# Mutating a nanobody against a ribonuclease P protein

The target was the protein component of ribonuclease P, the enzyme that trims the 5′ leader from precursor tRNA, from an unclassified Demequina. Its binding site lay mainly on two helical segments and an adjoining loop.

Target sequence: MRRGSRSGRKTMVVYVERTGDASSIAGFAVSRAVGVAVVRNRVKRRLRAIAAELLPTLPAGTHLVVRALPPAAGSSYETLRRDLRDAASSALRKASL

Starting nanobody: QVQLVESGGGSVQAGGSLRLSCVASGDTSSTYIMGWFRQAPGKEREGVAALNLLLGLTYYADSVKGRFTVSLDNAKNTVYLQMNSLKPEDTALYYCAAGKINFNERRDTEKVDYWGQGTQVTVSA

In silico complex, binder last:
Amino acid sequence: MRRGSRSGRKTMVVYVERTGDASSIAGFAVSRAVGVAVVRNRVKRRLRAIAAELLPTLPAGTHLVVRALPPAAGSSYETLRRDLRDAASSALRKASL
Amino acid sequence: QVQLVESGGGSVQAGGSLRLSCVASGDTSSTYIMGWFRQAPGKEREGVAALNLLLGLTYYADSVKGRFTVSLDNAKNTVYLQMNSLKPEDTALYYCAAGKINFNERRDTEKVDYWGQGTQVTVSA
């Protein structure tokens, strides 16, 4: 993640970079600190859904990486959505995007 | 269905300013990007500025960066284009644009879902 910017919130850290590639992608890291497998899969599914709303609106070649933090397991969908939008916006501003 | 109505065009001397307005109405629930394109006679329609409504991010063509500002009045469902330090090269028909997919590149007209009818801006030397 050396060519990008990052921004953290209570439930996650979001990394962004622009590569000049034709498409935008999102990746997700949900460590065992977040919970057991069923909990981690639920968090990842919810983050994937939120990211899917955002990706079409981003400049071409935007790579997002979302790293879930332990509070994500007990947080509402709306909290995850707000945190992802806020962290992504902040990281994109830092990258002069 | 979304309707876009532009206003604020007109004639101005070089160095002057104008503010364009675009009022959006209808079902705007899936309108995530709003922005402005322009078309000079004999030229292709080109992107000028865009606003990502989900993230609050703005994008500008290099030719207008530092001179133009796009903004939103969410209460009025209105997007503005403040145009300062106008040049004769800015003379064009300006169109409001809205859609679901990013259209901040100069030639992204096919990504736009809804167009306004345009407002003329004329900048004399």

All structures and changes in binding came from a model's predictions of the interface, and none was measured. Residues are numbered sequentially along each chain, not by an antibody scheme.

At the start, all three of the nanobody's complementarity-determining regions (CDRs) met target Thr57, while CDR2 also reached the helix bearing target Arg85, Ser89, Leu92 and Arg93. Each mutant was built on, and compared with, the best sequence so far, called the working design.

## G56D/N102Q

The predicted effect of G56D/N102Q on binding was unfavorable. Binder Gly56 in CDR2 had made a backbone hydrogen bond to target Arg93, while Asn102 in CDR3 had hydrogen-bonded to the target backbone at Pro56 and Thr57 and rested against Thr57 and Leu58. Larger side chains may have disturbed either spot, but the mutant could not be placed reliably, and neither mutation could be blamed alone.

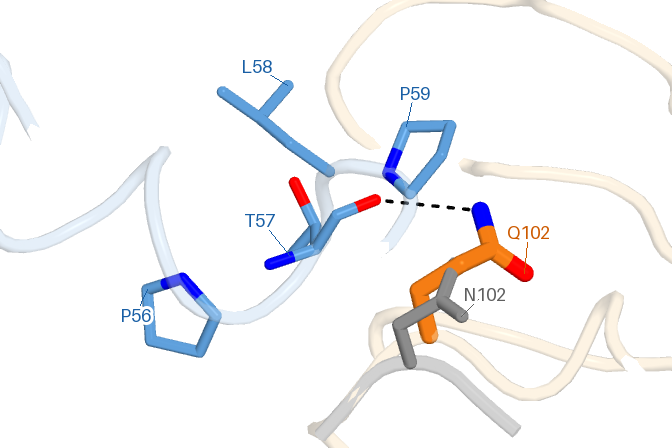
N102Q beside target Pro56 to Pro59, with the old side chain gray, the new one orange and the target's residues blue. Dashes in these pictures mark polar contacts in a single prediction; the text goes by what most predictions agree on, which may be fewer bonds.

## N52Y

With N52Y, predicted engagement of the target was severely impaired. Binder Asn52 in CDR2 had hydrogen-bonded to the backbone and side chain of target Thr57. The mutant had no dependable binding geometry, suggesting that a bulky ring could not stand in for the small amide.

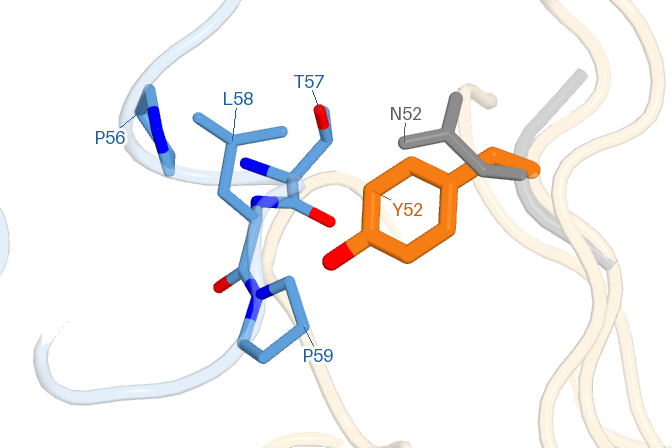
N52Y laid onto the earlier design's pose, near target Pro56 to Pro59.

## N52Q

Modelled binding was greatly diminished by N52Q. Glutamine retained the amide that Asn52 had offered target Thr57, yet no convincing complex emerged. Its extra methylene probably carried the amide out of hydrogen-bonding position.

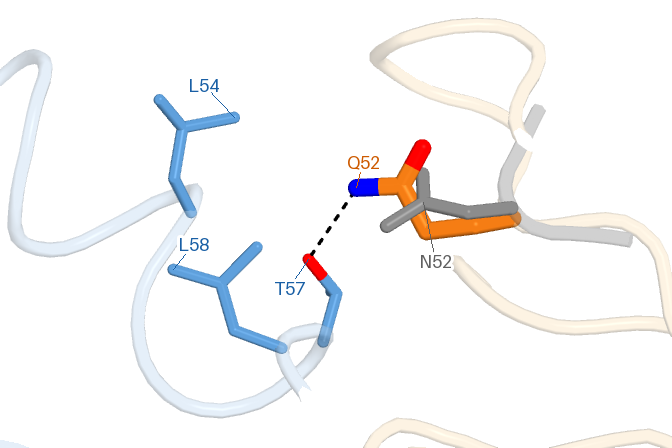
N52Q with target Leu54, Thr57 and Leu58.

## G56E

G56E was computed to make the nanobody bind worse. The backbone hydrogen bond from binder Gly56 to target Arg93 disappeared, and glutamate only grazed that arginine despite its opposite charge. Glycine may have allowed a loop conformation that residues with side chains adopt less easily.

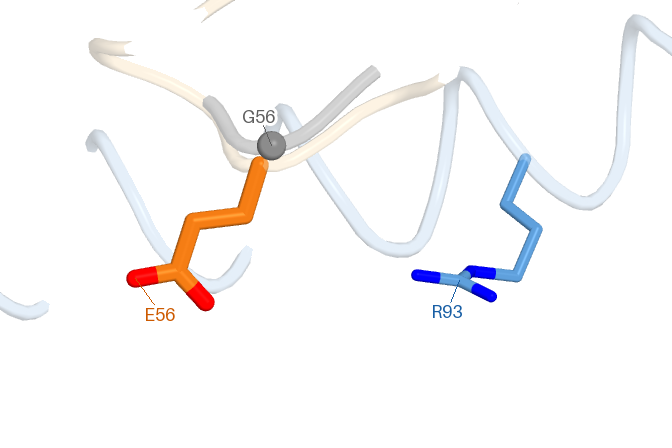
G56E beside target Arg93.

## N102I

N102I sharply impaired predicted binding. Binder Asn102 had held the target backbone at Pro56 and Thr57, whereas the mutant's placement was uncertain. A branched, nonpolar side chain probably suited this exposed polar backbone poorly.

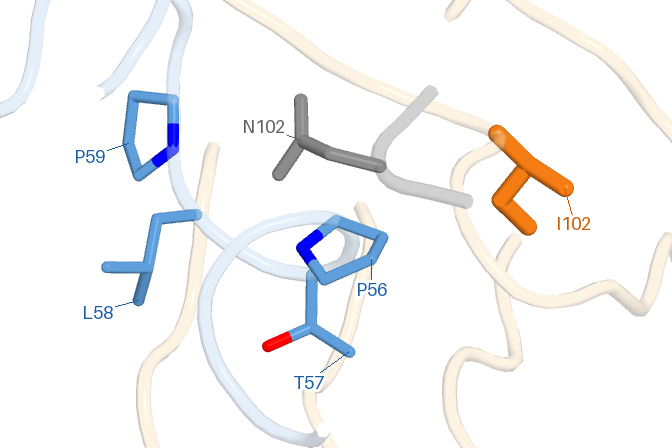
N102I superimposed on the earlier design's pose, with target Pro56 to Pro59.

## K100I

According to the model, K100I greatly diminished binding. Binder Lys100 in CDR3 had only brushed target Pro56 and Thr57, so its contacts did not explain why the mutant lacked a well-defined complex. The lysine may have supported the loop's shape.

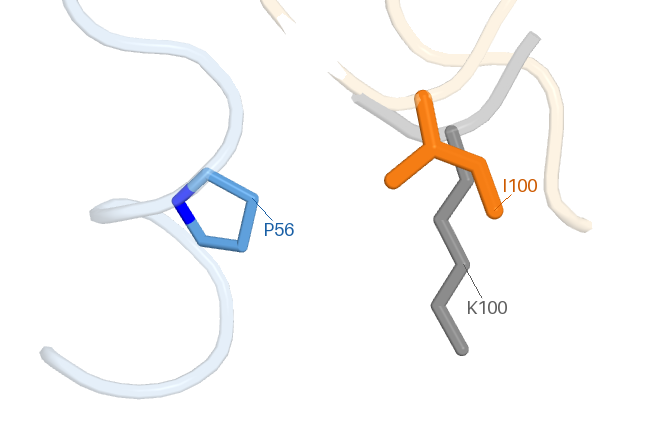
K100I near target Pro56.

## I101V/N104S

The computed effect of I101V/N104S was favorable, and this mutant became the working design. In CDR3, Val101 settled against target Pro56, which Ile101 had hardly reached. Ser104 made no lasting contact, where Asn104 had skimmed target Pro59. Elsewhere, binder Tyr59 gained packing against target Leu97. The smaller side chains may have let the nanobody seat more closely, although their contributions could not be separated.

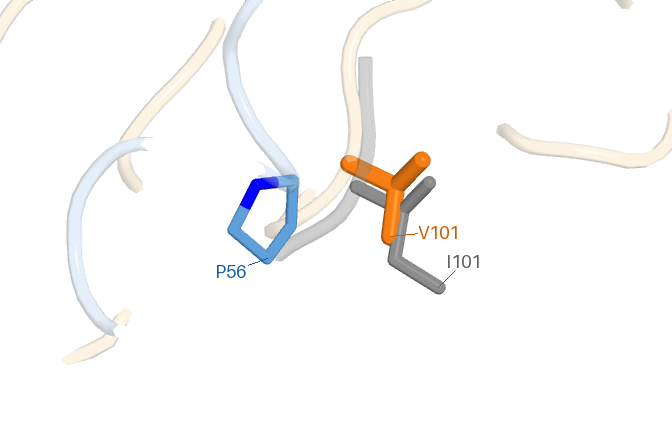
I101V beside target Pro56.

## N52P

Once the binder took on N52P, its expected engagement was severely impaired. Proline has no side-chain group to replace the hydrogen bonds from Asn52 to target Thr57, and it also restricts the backbone. Either could explain why the model found no reliable arrangement.

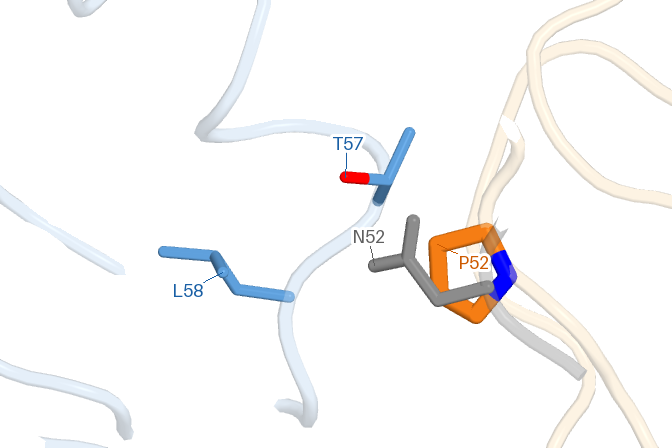
N52P with target Thr57 and Leu58.

## I33S/L54V

Predicted binding fell steeply with I33S/L54V. Binder Ile33 in CDR1 had packed against target Thr57, and binder Leu54 in CDR2 against the target's own Leu54. The new contacts could not be established. Both mutations removed nonpolar surface, a plausible cause, but neither was tested alone.

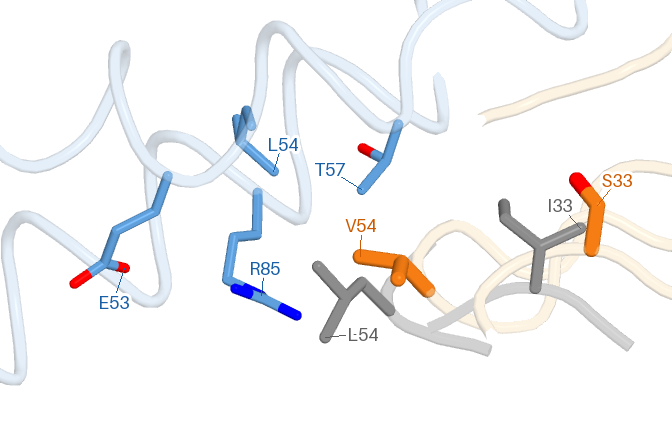
I33S and L54V with target Glu53, Leu54, Thr57 and Arg85.

## V101G/S104D

V101G/S104D made the nanobody bind far worse in the model. Binder Val101 had rested on target Pro56 and Ser104 had lacked a steady partner, while the mutant had no clear orientation. Glycine may have cost that packing and loosened CDR3, though the new charge at position 104 could also have contributed.

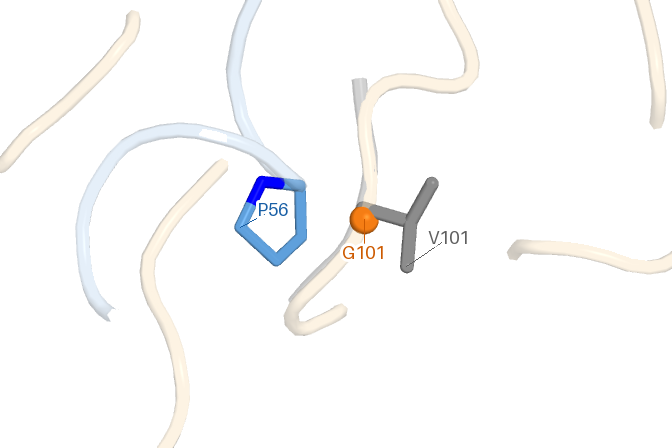
V101G near target Pro56.

## L57N

L57N improved predicted binding and was carried forward. Binder Leu57 in CDR2 had lain against target Leu92 and Arg93. Asparagine kept the Leu92 contact, packed against target Ser89 and hydrogen-bonded to that serine's backbone and side chain. These bonds apparently outweighed the loss of packing against Arg93 and between binder Leu55 and Ser89. Asparagine resembles leucine in shape, so it can bring polar groups into a similar space.

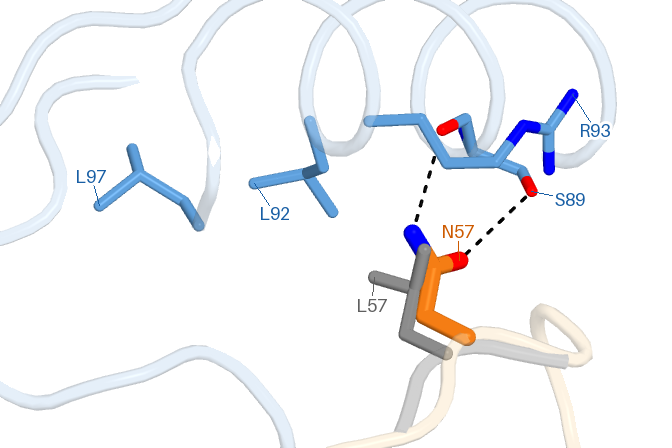
L57N with target Ser89, Leu92, Arg93 and Leu97.

## N102D

By the model's estimate, N102D left binding about the same, and the working design kept Asn102. Aspartate preserved the backbone hydrogen bond with target Pro56 and the packing along Thr57, Leu58 and Pro59, but lost the hydrogen bond to the Thr57 backbone. Set beside N102I, this suggested that shape and polarity mattered more than that particular bond.

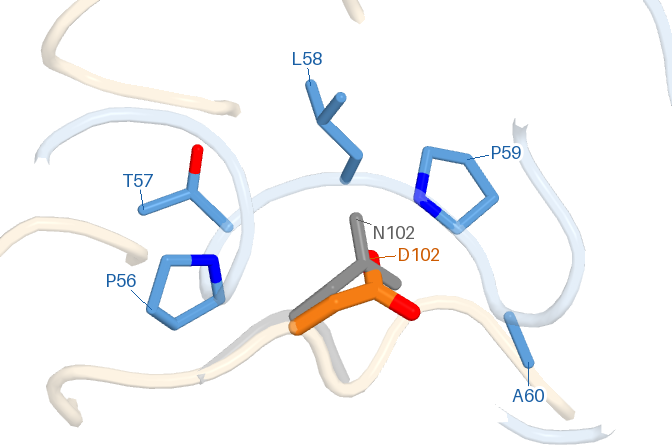
N102D alongside target Pro56 to Ala60.

## L55N

The predicted effect of L55N was strongly unfavorable. Binder Leu55 in CDR2 had packed against target Leu54 and Arg85, with a backbone hydrogen bond to Ser89, and the mutant could not be positioned with confidence. The same substitution had helped at position 57, but here the side chain probably needed to cover nonpolar surface.

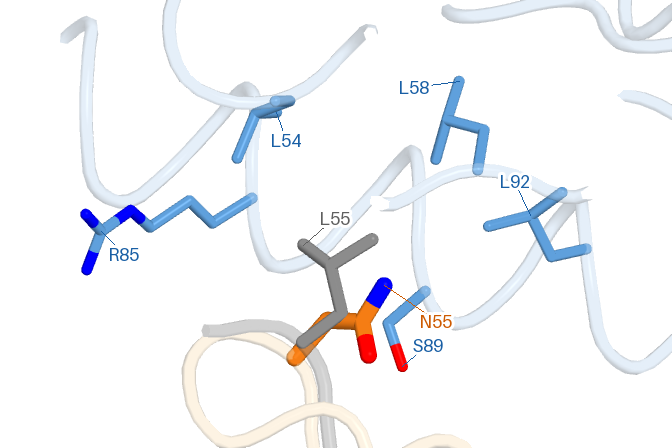
L55N laid onto the earlier design's pose, with target Leu54, Leu58, Arg85, Ser89 and Leu92.

## N52Y on the L57N/I101V/N104S background

In this background, N52Y again severely impaired modelled engagement. Binder Asn52 had still been hydrogen-bonded to target Thr57, and tyrosine again left the complex unresolved. Gains elsewhere had evidently not made the asparagine dispensable.

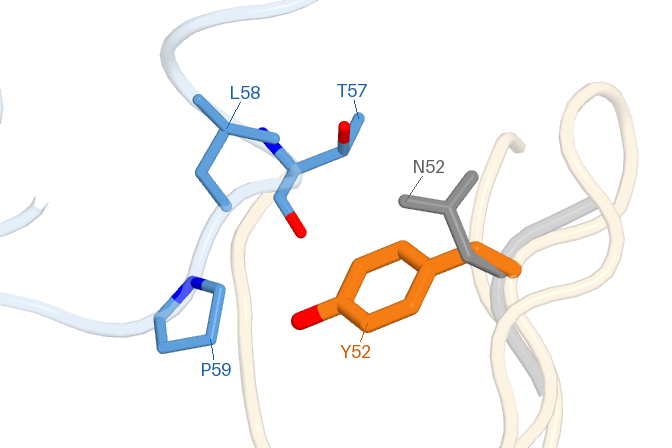
N52Y overlaid on the earlier design's pose, near target Thr57, Leu58 and Pro59.

## E105Y

Computed binding was diminished by E105Y. Binder Glu105 in CDR3 had made only marginal contact with target Arg18, and tyrosine found no persistent partner. Because opposite charges attract without close packing, the loss may have been electrostatic.

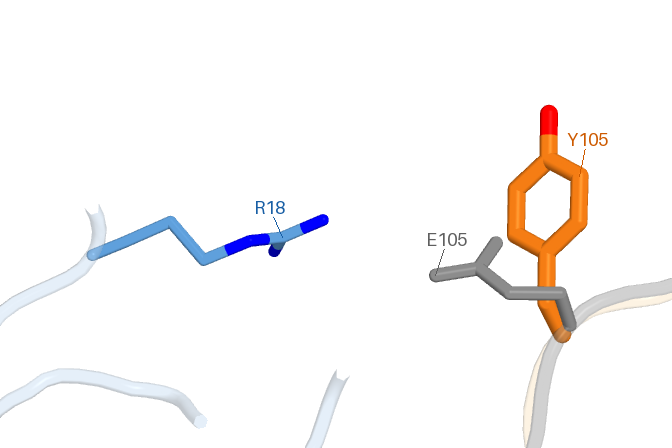
E105Y near target Arg18.

## L54P/N57M

L54P/N57M was predicted to make the nanobody bind far worse. Binder Leu54 had leaned on target Leu54 and Arg85, and binder Asn57 had hydrogen-bonded to target Ser89. No trustworthy structure of the new complex emerged. Proline may have distorted CDR2, and methionine lacked the amide for Ser89, but their shares of the loss were unknown.

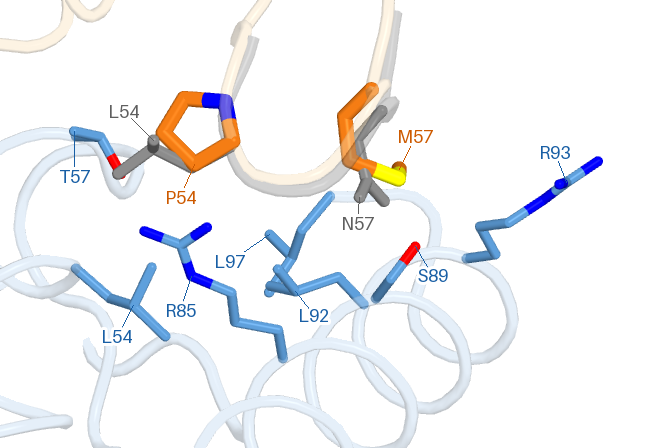
L54P and N57M with target residues including Leu54, Arg85, Ser89 and Leu92.

## K100W

K100W greatly impaired expected binding. Binder Lys100 had lain at the fringe of target Pro56 and Thr57, and the mutant's position was indeterminate, so contacts again offered no explanation. With isoleucine and tryptophan both costly, lysine's charge or flexibility may have mattered.

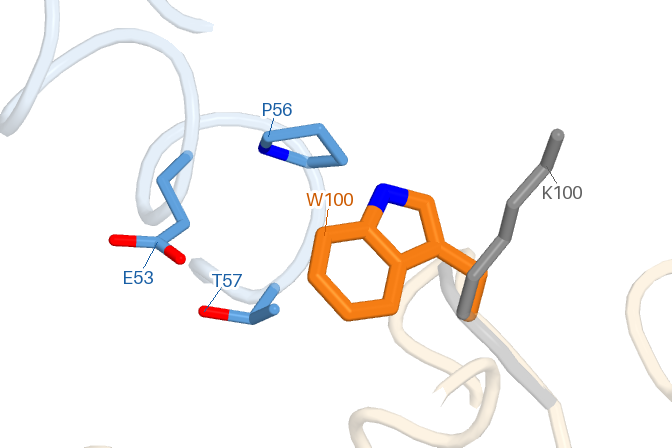
K100W superimposed on the earlier design's pose, with target Glu53, Pro56 and Thr57.

## Y32K

The model indicated that Y32K enhanced binding, and the mutation joined the working design. Lys32 in CDR1 packed against target Thr57, as tyrosine had, presumably through its methylene chain. The contacts did not reveal the source of the gain.

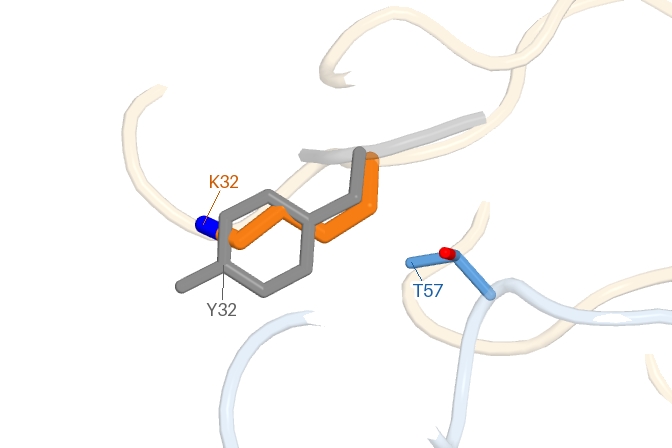
Y32K beside target Thr57.

## Y59I

The computed effect of Y59I was unfavorable, so the tyrosine stayed. Binder Tyr59 in CDR2 had spanned target Pro59 and Leu97, whereas isoleucine retained only Leu97. The broad aromatic ring probably supplied the reach to cover both.

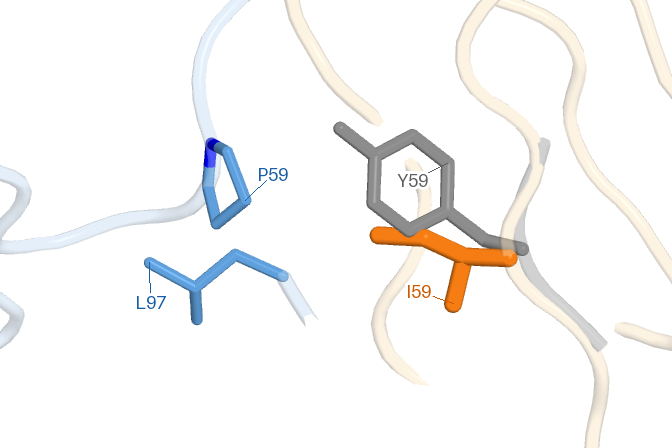
Y59I with target Pro59 and Leu97.

## Y32K/L57N/I101V/N104S

The best design combined Y32K, L57N, I101V and N104S. It was predicted to bind far better than the starting nanobody, through a confidently modelled interface in which binder Glu105 formed a salt bridge with target Arg18.

Final nanobody: QVQLVESGGGSVQAGGSLRLSCVASGDTSSTKIMGWFRQAPGKEREGVAALNLLLGNTYYADSVKGRFTVSLDNAKNTVYLQMNSLKPEDTALYYCAAGKVNFSERRDTEKVDYWGQGTQVTVSA

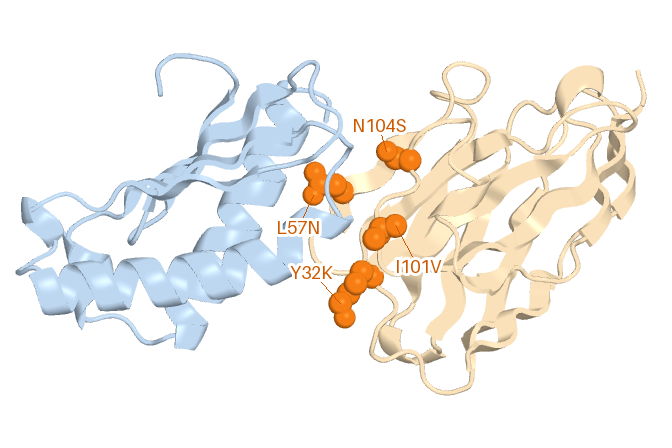
The whole final complex, with the target pale blue, the binder pale orange and the side chains that differ from the start as orange spheres.

The predictions favored a binder that surrounded target Thr57. Binder Asn52 supplied hydrogen bonds, Lys32 and Ile33 supplied packing, and a short polar residue at 102, asparagine or aspartate, lay along target Pro56 to Pro59. Across the neighboring surface, they favored leucines at binder positions 54 and 55 against target Leu54, asparagine at 57 for target Ser89, and tyrosine at 59 across target Pro59 and Leu97. Binder Gly56, Lys100 and Glu105 were worth retaining. Val101 and Ser104 were favored together, though the evidence for them, as for binder Ile33 and Leu54, came only from double mutants.

The predictions disfavored a longer, bulkier or more rigid residue at binder position 52, an acidic residue at 56, a polar replacement for Leu55, a smaller aliphatic residue at 59, hydrophobic residues at 100 or 102, and loss of the negative charge at 105.